Mutating a minibinder against a YwqK family antitoxin

A tryptophan lies on a strand of our target, a YwqK family antitoxin from the FCB group of bacteria, and our 70-residue minibinder gathers an aspartate, a valine and a phenylalanine around its ring.

The target: MWRQLGIIAIGIALYACGPDVQLVKDGHEEYYVYWDDAHKRYFRHGLYQSFYESGRQRSVGKYEQDIKVGVWTHWYENGQKQGEMDWVDGKPEGVVTEWYKNGQQKNMGTWENGGRHGLSTWWYANGKKEKEVNYIEGEPDGIWTYWDSTGVITKKQYWDRGAFLRVEEETNRRINE

The starting binder: MVTEEELKIAEKVAEKLKEEGYDVVLETFDADSINGEFFDPLVHYGVPKGFKALFLELNGNIFVFFVKKR

Predicted starting complex, target first:
């Protein structure tokens, strides 16, 4: 049952707008649920946390009516961030970032309407770029560039709004074939 | 971490798919990747428009082949 507190005359009834929830502690997860009469099942609603066996935090996020919303953050057991992603209506939306255990960025890209959009970059653990690609409205587009771990370009692919045009590959890359 | 041998296998699969007349995008999610966890194969989040997703798992690493018939 949803209620809005009218006591806050100038404000937002933040705490009364939502179903009554119960905390669930299940193994290494903690989350809140409520019973939904329309669907005859429990829905997750509110804070979600998971933990490593050591007790260190593994992930944190929020559900609304069993749908992921807001920022979800994951950590390696050493406490370093592993990944961070925004969710809107259960879909990836906004910047998605992953890191290596050593704290270097692993990849970064933008998501829109549940699909990739704009520039996406991957790096090796040594901080050098591994690949850089582009999407427009979820379609591969433009020049897709690949590097080896020493910073040498090894491949370029050319895309036109989802259609592959051609590839240019570095000859030294093929010595092992 | 994806090994050179695993990547070589995935690239051979991608080349075979290209020989069969598909445009191919290969994405790799190692065992530590959160993007693989967010990217549910059955829900097909992030599948490029007009593409279909094929999945290969090697030693906990996930390789996604997005394919579109030329």
């Amino acid at each position: 049952m949803w209620r809005q507190l009218g006591i806050i005359a100038i404000g937002i009834a933040l705490y009364a707008c939502g179903p009554d929830v119960q905390l669930v502690k299940d193994g290494h997860e903690e989350y809140y649920v409520y019973w939904d009469d329309a669907h005859k099942r429990y829905f997750r609603h509110g804070l979600y946390q998971s933990f490593y066996e050591s007790g260190r935090q593994r992930s944190v996020g929020k559900y609304e009516q069993d749908i992921k919303v807001g920022v979800w953050t994951h950590w390696y057991e050493n406490g370093q961030k592993q990944g961070e992603m925004d969710w809107v209506d259960g879909k990836p939306e906004g910047v998605v970032t992953e890191w290596y255990k050593n704290g270097q960025q692993k990849n970064m890209g933008t998501w829109e309407n549940g699909g990739r959009h704009g520039l996406s970059t991957w790096w090796y653990a040594n901080g050098k770029k591994e690949k850089e690609v582009n999407y427009i409205e979820g379609e591969p587009d433009g020049i897709w560039t690949y590097w080896d771990s020493t910073g040498v370009i090894t491949k370029k692919q050319y895309w036109d709004r989802g259609a592959f045009l051609r590839v240019e590959e570095e000859t030294n890359r093929r010595i092992n074939e | 971490m994806v090994t050179e041998e695993e990547l070589k296998i995935a690239e051979k699969v991608a080349e075979k798919l290209k020989e069969e007349g598909y445009d191919v995008v290969l994405e790799t999610f190692d065992a530590d990747s959160i993007n693989g966890e967010f990217f549910d194969p059955l829900v097909h989040y992030g599948v490029p428009k007009g593409f279909k997703a094929l999945f290969l798992e090697l030693n906990g690493n996930i390789f996604v082949f997005f394919v579109k018939k030329r």

That tryptophan is the target's Trp159, met by the binder's Asp23, Val25 and Phe51. Elsewhere, the binder's second helix sets Phe38 against target Met85 and Tyr45 against target Pro92. Every structure and binding change here is computed by a predictive model, not measured. Each step mutates the reference, meaning the best design so far, and is judged against it.

1. Is the interaction with the target likely to be reinforced by D32S/I34H? No, it is predicted to be badly undermined. In the starting binder's loop, Asp32 forms a salt bridge with target Lys101, and Ile34 rests against target His74, Gln82 and Gly83. Serine gives up the charge and histidine puts a polar ring in place of a hydrocarbon. Either could hurt, but the variant cannot be placed reliably, so we cannot read its contacts.

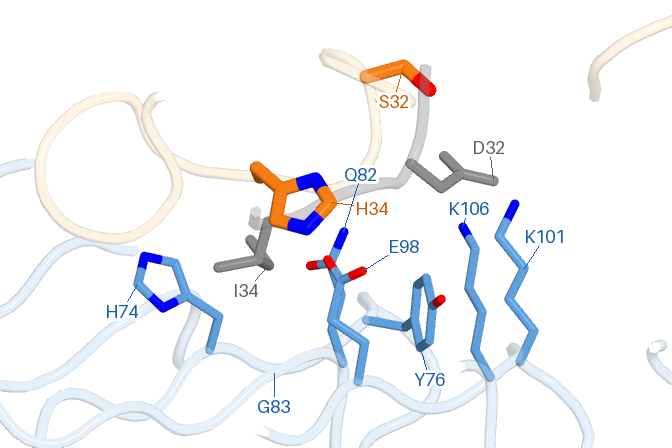
D32S/I34H laid onto the earlier pose, with old side chains gray, new ones orange, and target residues including His74, Gln82 and Lys101 blue. Each close-up shows one of several predicted models, with close polar atoms joined by dashes; a bond that most other predictions lack is treated as absent in the text.

2. Does L7R/K49H make this a better binder? Yes, a far better one by prediction. Leu7, in the binder's first helix, has no steady partner, whereas Arg7 forms a salt bridge with target Glu130, and nearby Glu11 now pairs with target Lys155. The binder's loop residue His49 does what lysine did, lying against target Glu139 and bonding backbone to backbone with Gly138. The new charge pairs are the likelier explanation, though the mutations are not tested apart. Both enter the reference.

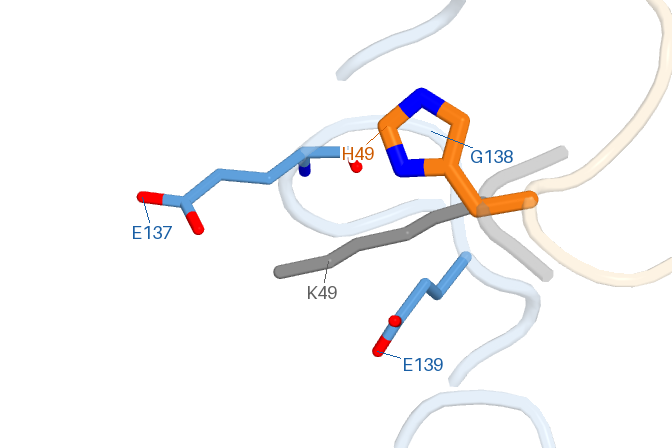
K49H beside target Glu137, Gly138 and Glu139.

3. Is E27D/Y45W a gain or a loss for binding, in your view? A large predicted loss. The binder's Tyr45 hydrogen-bonds to the backbone of target Gly90 while touching Lys91, Pro92 and Trp111; tryptophan only grazes target Trp111 and Tyr135. On the binder's first strand, the shortened acid at 27 switches from target Arg116 to Lys131. The pose shifts and binder Asp23 leaves target Trp159, suggesting that a local misfit can disturb distant contacts.

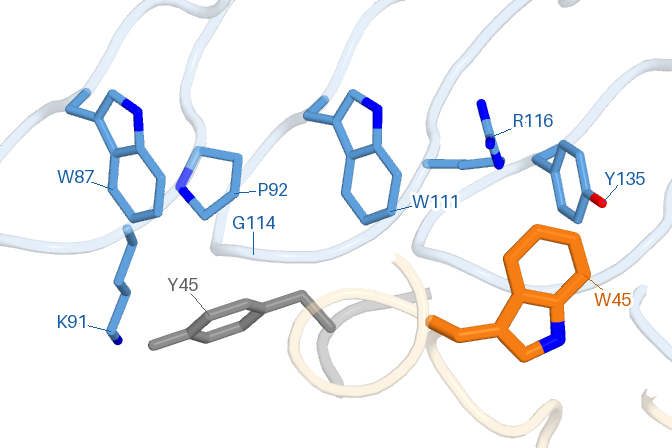
Y45W among target Trp87, Pro92, Trp111 and Tyr135.

4. What would you expect from G36A/Y45S? Expect weaker binding. The binder's loop residue Gly36 makes a backbone hydrogen bond to target His74, which alanine loses. Ser45 still touches target Pro92, but no longer Gly90, Lys91 or Trp111. Serine has a hydroxyl too, but presumably lacks the reach that tyrosine's ring provides.

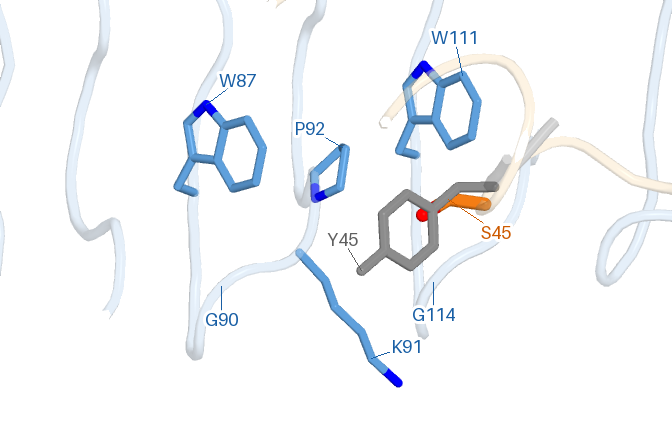
Y45S with target Gly90, Lys91, Pro92 and Trp111.

5. What is your call on V25F/H49L: keep, cut or indifferent? Cut; predicted binding worsens sharply, and the model finds no dependable pose. Val25, on the binder's first strand, fits against target Trp144 and Trp159, where a phenyl ring may be too bulky. Leucine at 49 would also bring a greasy side chain next to target Glu139, so we cannot assign the blame.

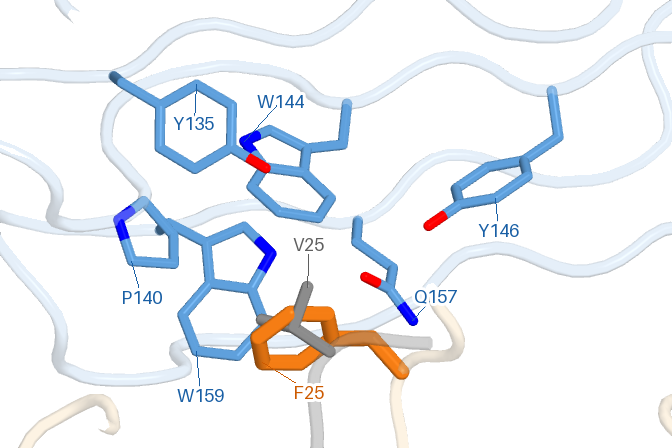
V25F near target Pro140, Trp144 and Trp159.

6. Is D23Y/F38Q likely to reinforce the interaction? No, it is expected to undermine it severely, leaving no trustworthy placement. In the reference, Phe38 covers a target patch of His74, Gln82, Gly83, Met85 and Glu98, while Asp23 hydrogen-bonds to the backbone of target Phe164. Because the target's Gly83 has no side chain, it plausibly leaves room for a flat ring that flexible, polar glutamine replaces poorly. Tyrosine at 23 may add crowding of its own.

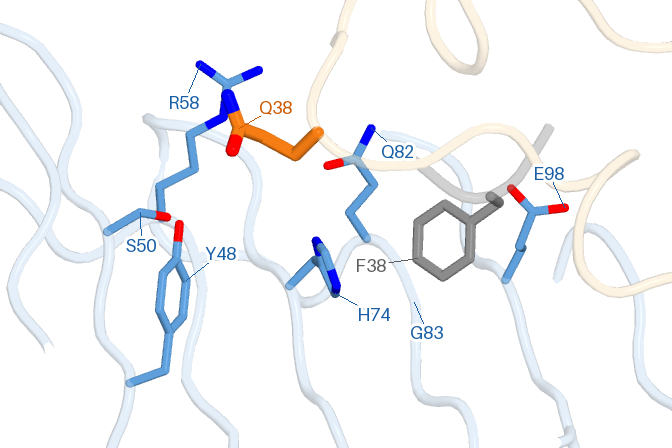
F38Q laid onto the earlier pose, by target His74, Gln82, Gly83 and Glu98.

7. Does D23H/F38N make a better binder? No, a far worse one in the model, again without a settled pose. Asparagine offers the target's Met85 patch even less surface than glutamine, and histidine removes the carboxylate beside target Phe164. Since the same positions change together, we still cannot separate their effects.

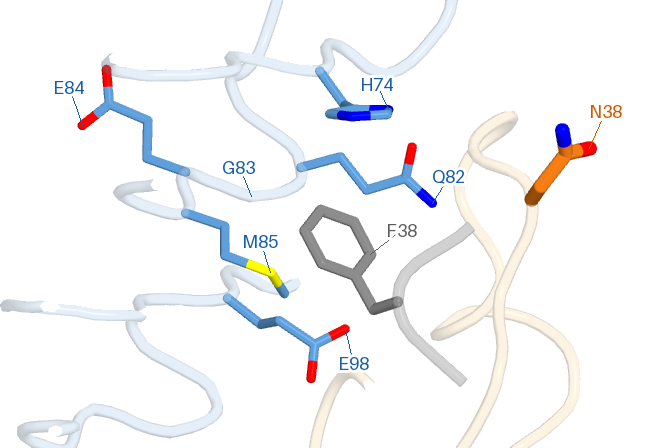
F38N laid onto the earlier pose, by target His74, Gly83 and Met85.

8. Would you count E27D/L42R as a gain or a loss? A loss, the prediction says. Leu42, in the binder's second helix, nestles against target Met85 and Trp111, while arginine finds no lasting contact, probably because a charge suits that nonpolar surface badly. The binder's Asp27 keeps the bridge to target Arg116 this time, but the pose moves and binder Glu11 parts from target Lys155.

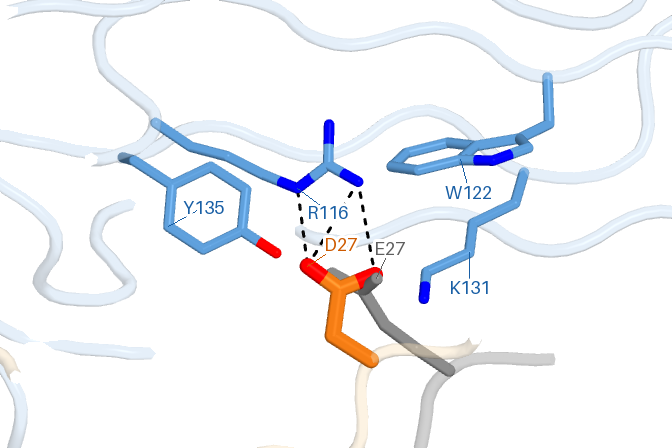
E27D with target Arg116, Trp122, Lys131 and Tyr135.

9. What would you expect if we applied G36N/H49D? Expect much weaker binding. The variant has no reliable pose, so we must reason from the reference. Glycine may allow the loop shape that bonds to target His74, and aspartate at 49 would face an already acidic target loop containing Glu137 and Glu139.

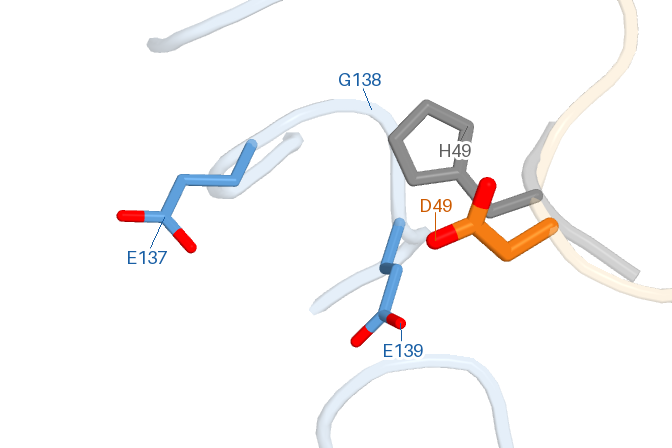
H49D laid onto the earlier pose, beside target Glu137, Gly138 and Glu139.

10. Should we keep G36M/R70M, cut it, or shrug? Cut; modelled binding falls steeply, and the binder's placement becomes uncertain. Its terminal Arg70 only brushes target Phe164, so suspicion falls more on the loss of Gly36. Every replacement of that glycine so far accompanies a loss, although always with a second mutation.

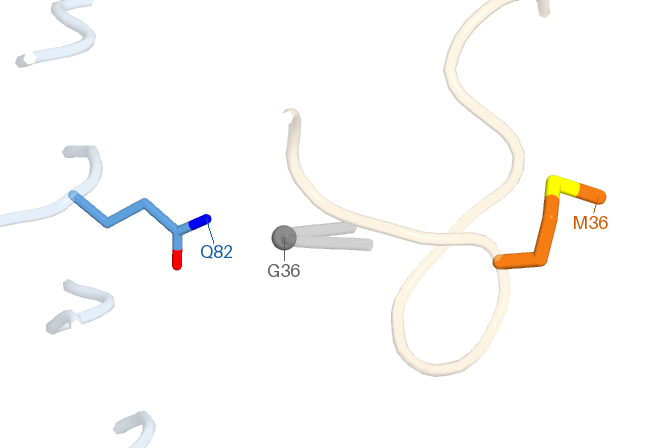
G36M laid onto the earlier pose, near target Gln82.

11. Is the interaction likely to be reinforced by D32E/Y45F? No, it is predicted to be greatly undermined. The binder's Glu32 retains the backbone bond to target Gln82 and forms a salt bridge with Lys101, though it leaves Tyr76. The binder's Phe45 loses the bond to target Gly90 and merely skims Trp111 and Gly114. A reasonable inference is that tyrosine's hydroxyl helps hold its ring in place.

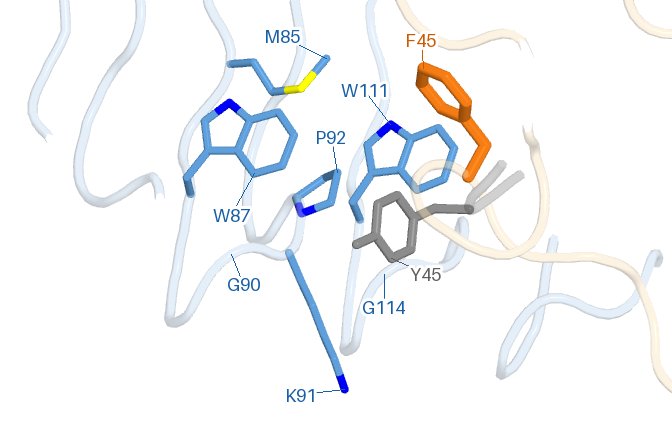
Y45F among target Trp87, Gly90, Pro92 and Trp111.

12. Does R7L/L26Q improve the binder? No, it is computed to be far worse. Restoring leucine at 7 removes the bridge to target Glu130, and the binder's Glu11 loses target Lys155 as well. On the first strand, Gln26 preserves the backbone bond to target Lys131. This supports a role for Arg7, though glutamine could also unsettle the binder's own fold.

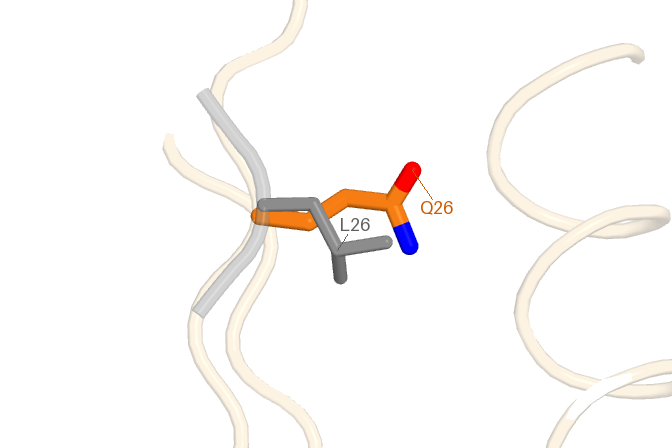
L26Q, with no target residue close enough to be drawn.

13. Is E27I/F38L a gain or a loss, would you say? A heavy predicted loss, with no credible pose to inspect. Isoleucine cannot replace the salt bridge from binder Glu27 to target Arg116. Leucine keeps position 38 hydrophobic, but its branched shape may cover the patch around target Gly83 less well than a ring.

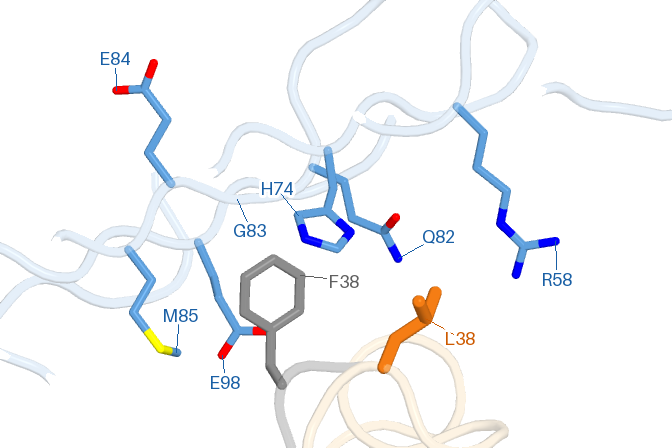
F38L laid onto the earlier pose, by target His74, Gly83, Met85 and Glu98.

14. What should we expect from K18N/H49D? Expect much weaker binding. In the binder's first helix, Asn18 removes a positive charge close to target Lys155, which ought to help. But the binder's Asp49 sets a negative charge near target Glu139 and loses the backbone bond to Gly138. That repulsion plausibly outweighs any relief, and the bridge from binder Glu11 to target Lys155 disappears too.

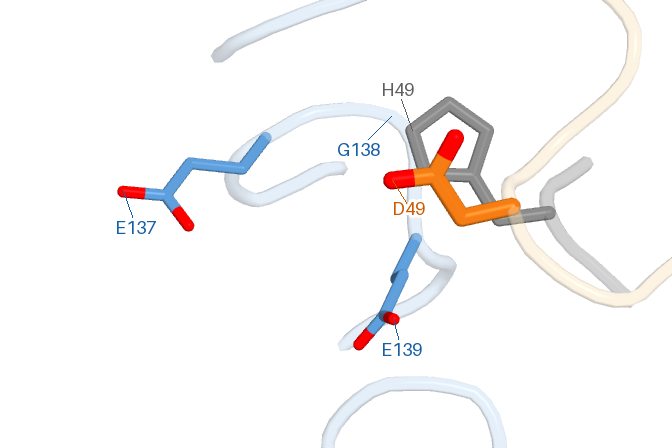
H49D facing target Glu137, Gly138 and Glu139.

15. What is your call on T28S/P41D? Keep; predicted binding improves. In the binder's second helix, Asp41 retains proline's contacts with target Met85 and Trp87 and adds a salt bridge to Lys68. On the first strand, Ser28 gains a backbone bond to target Lys106, where threonine had no steady contact. These additions seem to outweigh the loss of the bridges from binder Glu27 and Asp30 to target Arg116 and Lys106. Both mutations join the reference, with their shares of the credit unknown.

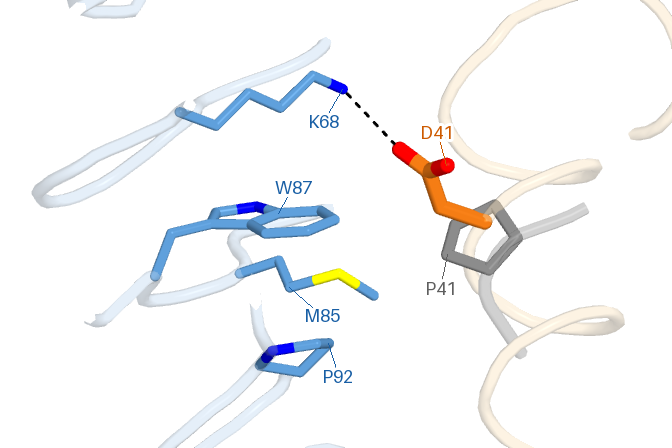
P41D with target Lys68, Met85, Trp87 and Pro92.

16. Is F29V/F38Y likely to reinforce the interaction? No, the model has it strongly undermined. The binder's Tyr38 touches the same patch as phenylalanine and even adds a hydrogen bond to target Glu98, while strand position 29 makes only glancing contact before and after. Binder Asp41 slips off target Met85, but the contacts do not really explain so large a loss.

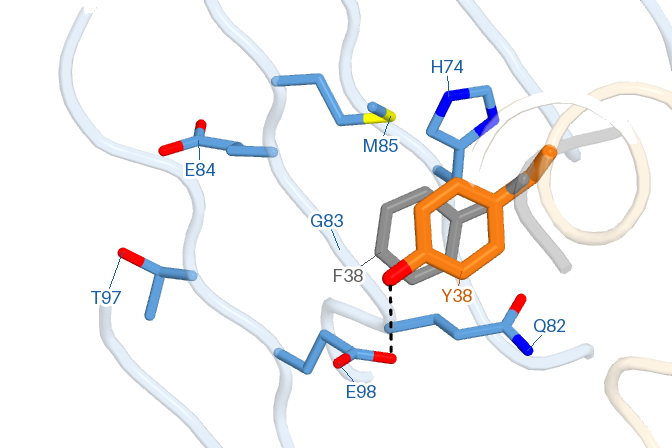
F38Y among target His74, Gln82, Met85 and Glu98.

17. Does F38Y/Y45K make a better binder? No, a far worse one by prediction. Here the binder's Tyr38 holds only target His74 and Met85. Its Lys45 touches target Pro92 but gives up Trp87, Trp111, Gly114 and the bond to Gly90. Both positions lose contact, and a flexible, charged chain is probably a poor substitute for a ring among tryptophans.

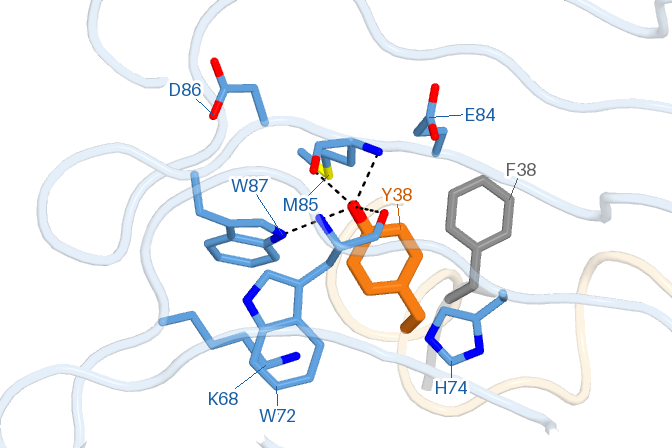
F38Y near target Trp72, His74, Met85 and Trp87.

The best design is the one from step 15, which carries L7R/T28S/P41D/K49H and is predicted to bind far better than the start, with a confidently modelled interface.

Its sequence: MVTEEERKIAEKVAEKLKEEGYDVVLESFDADSINGEFFDDLVHYGVPHGFKALFLELNGNIFVFFVKKR

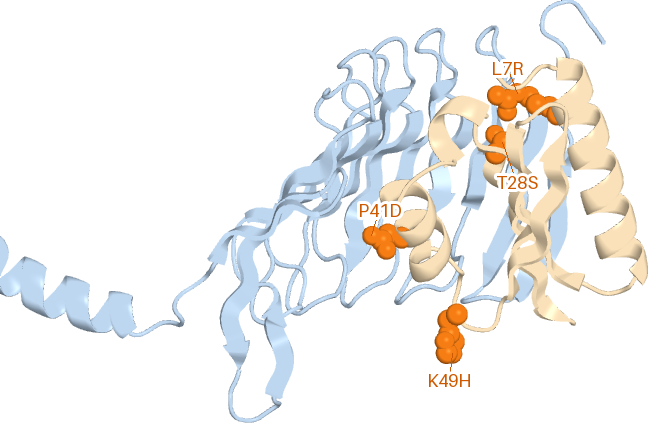
The whole final complex, with the target pale blue, the binder pale orange, and side chains that differ from the start as orange spheres.

So what does this target want? Bearing in mind that every mutation comes paired with another, the predictions favor a binder helix with phenylalanine at 38 over target Gly83 and Met85, leucine at 42 against target Met85 and Trp111, and tyrosine at 45, whose ring meets target Pro92 while its hydroxyl reaches Gly90. On the binder's first strand, they favor compact Asp23 and Val25 against target Trp159.

Around these contacts, they favor complementary charges: arginine at 7 for target Glu130 and aspartate at 41 for target Lys68. In the binder's loops, they favor keeping glycine at 36 and histidine at 49. They argue against an acid facing target Glu139, a positive charge at 42, extra bulk at 23 or 25, and even close substitutes for the binder's Phe38 and Tyr45.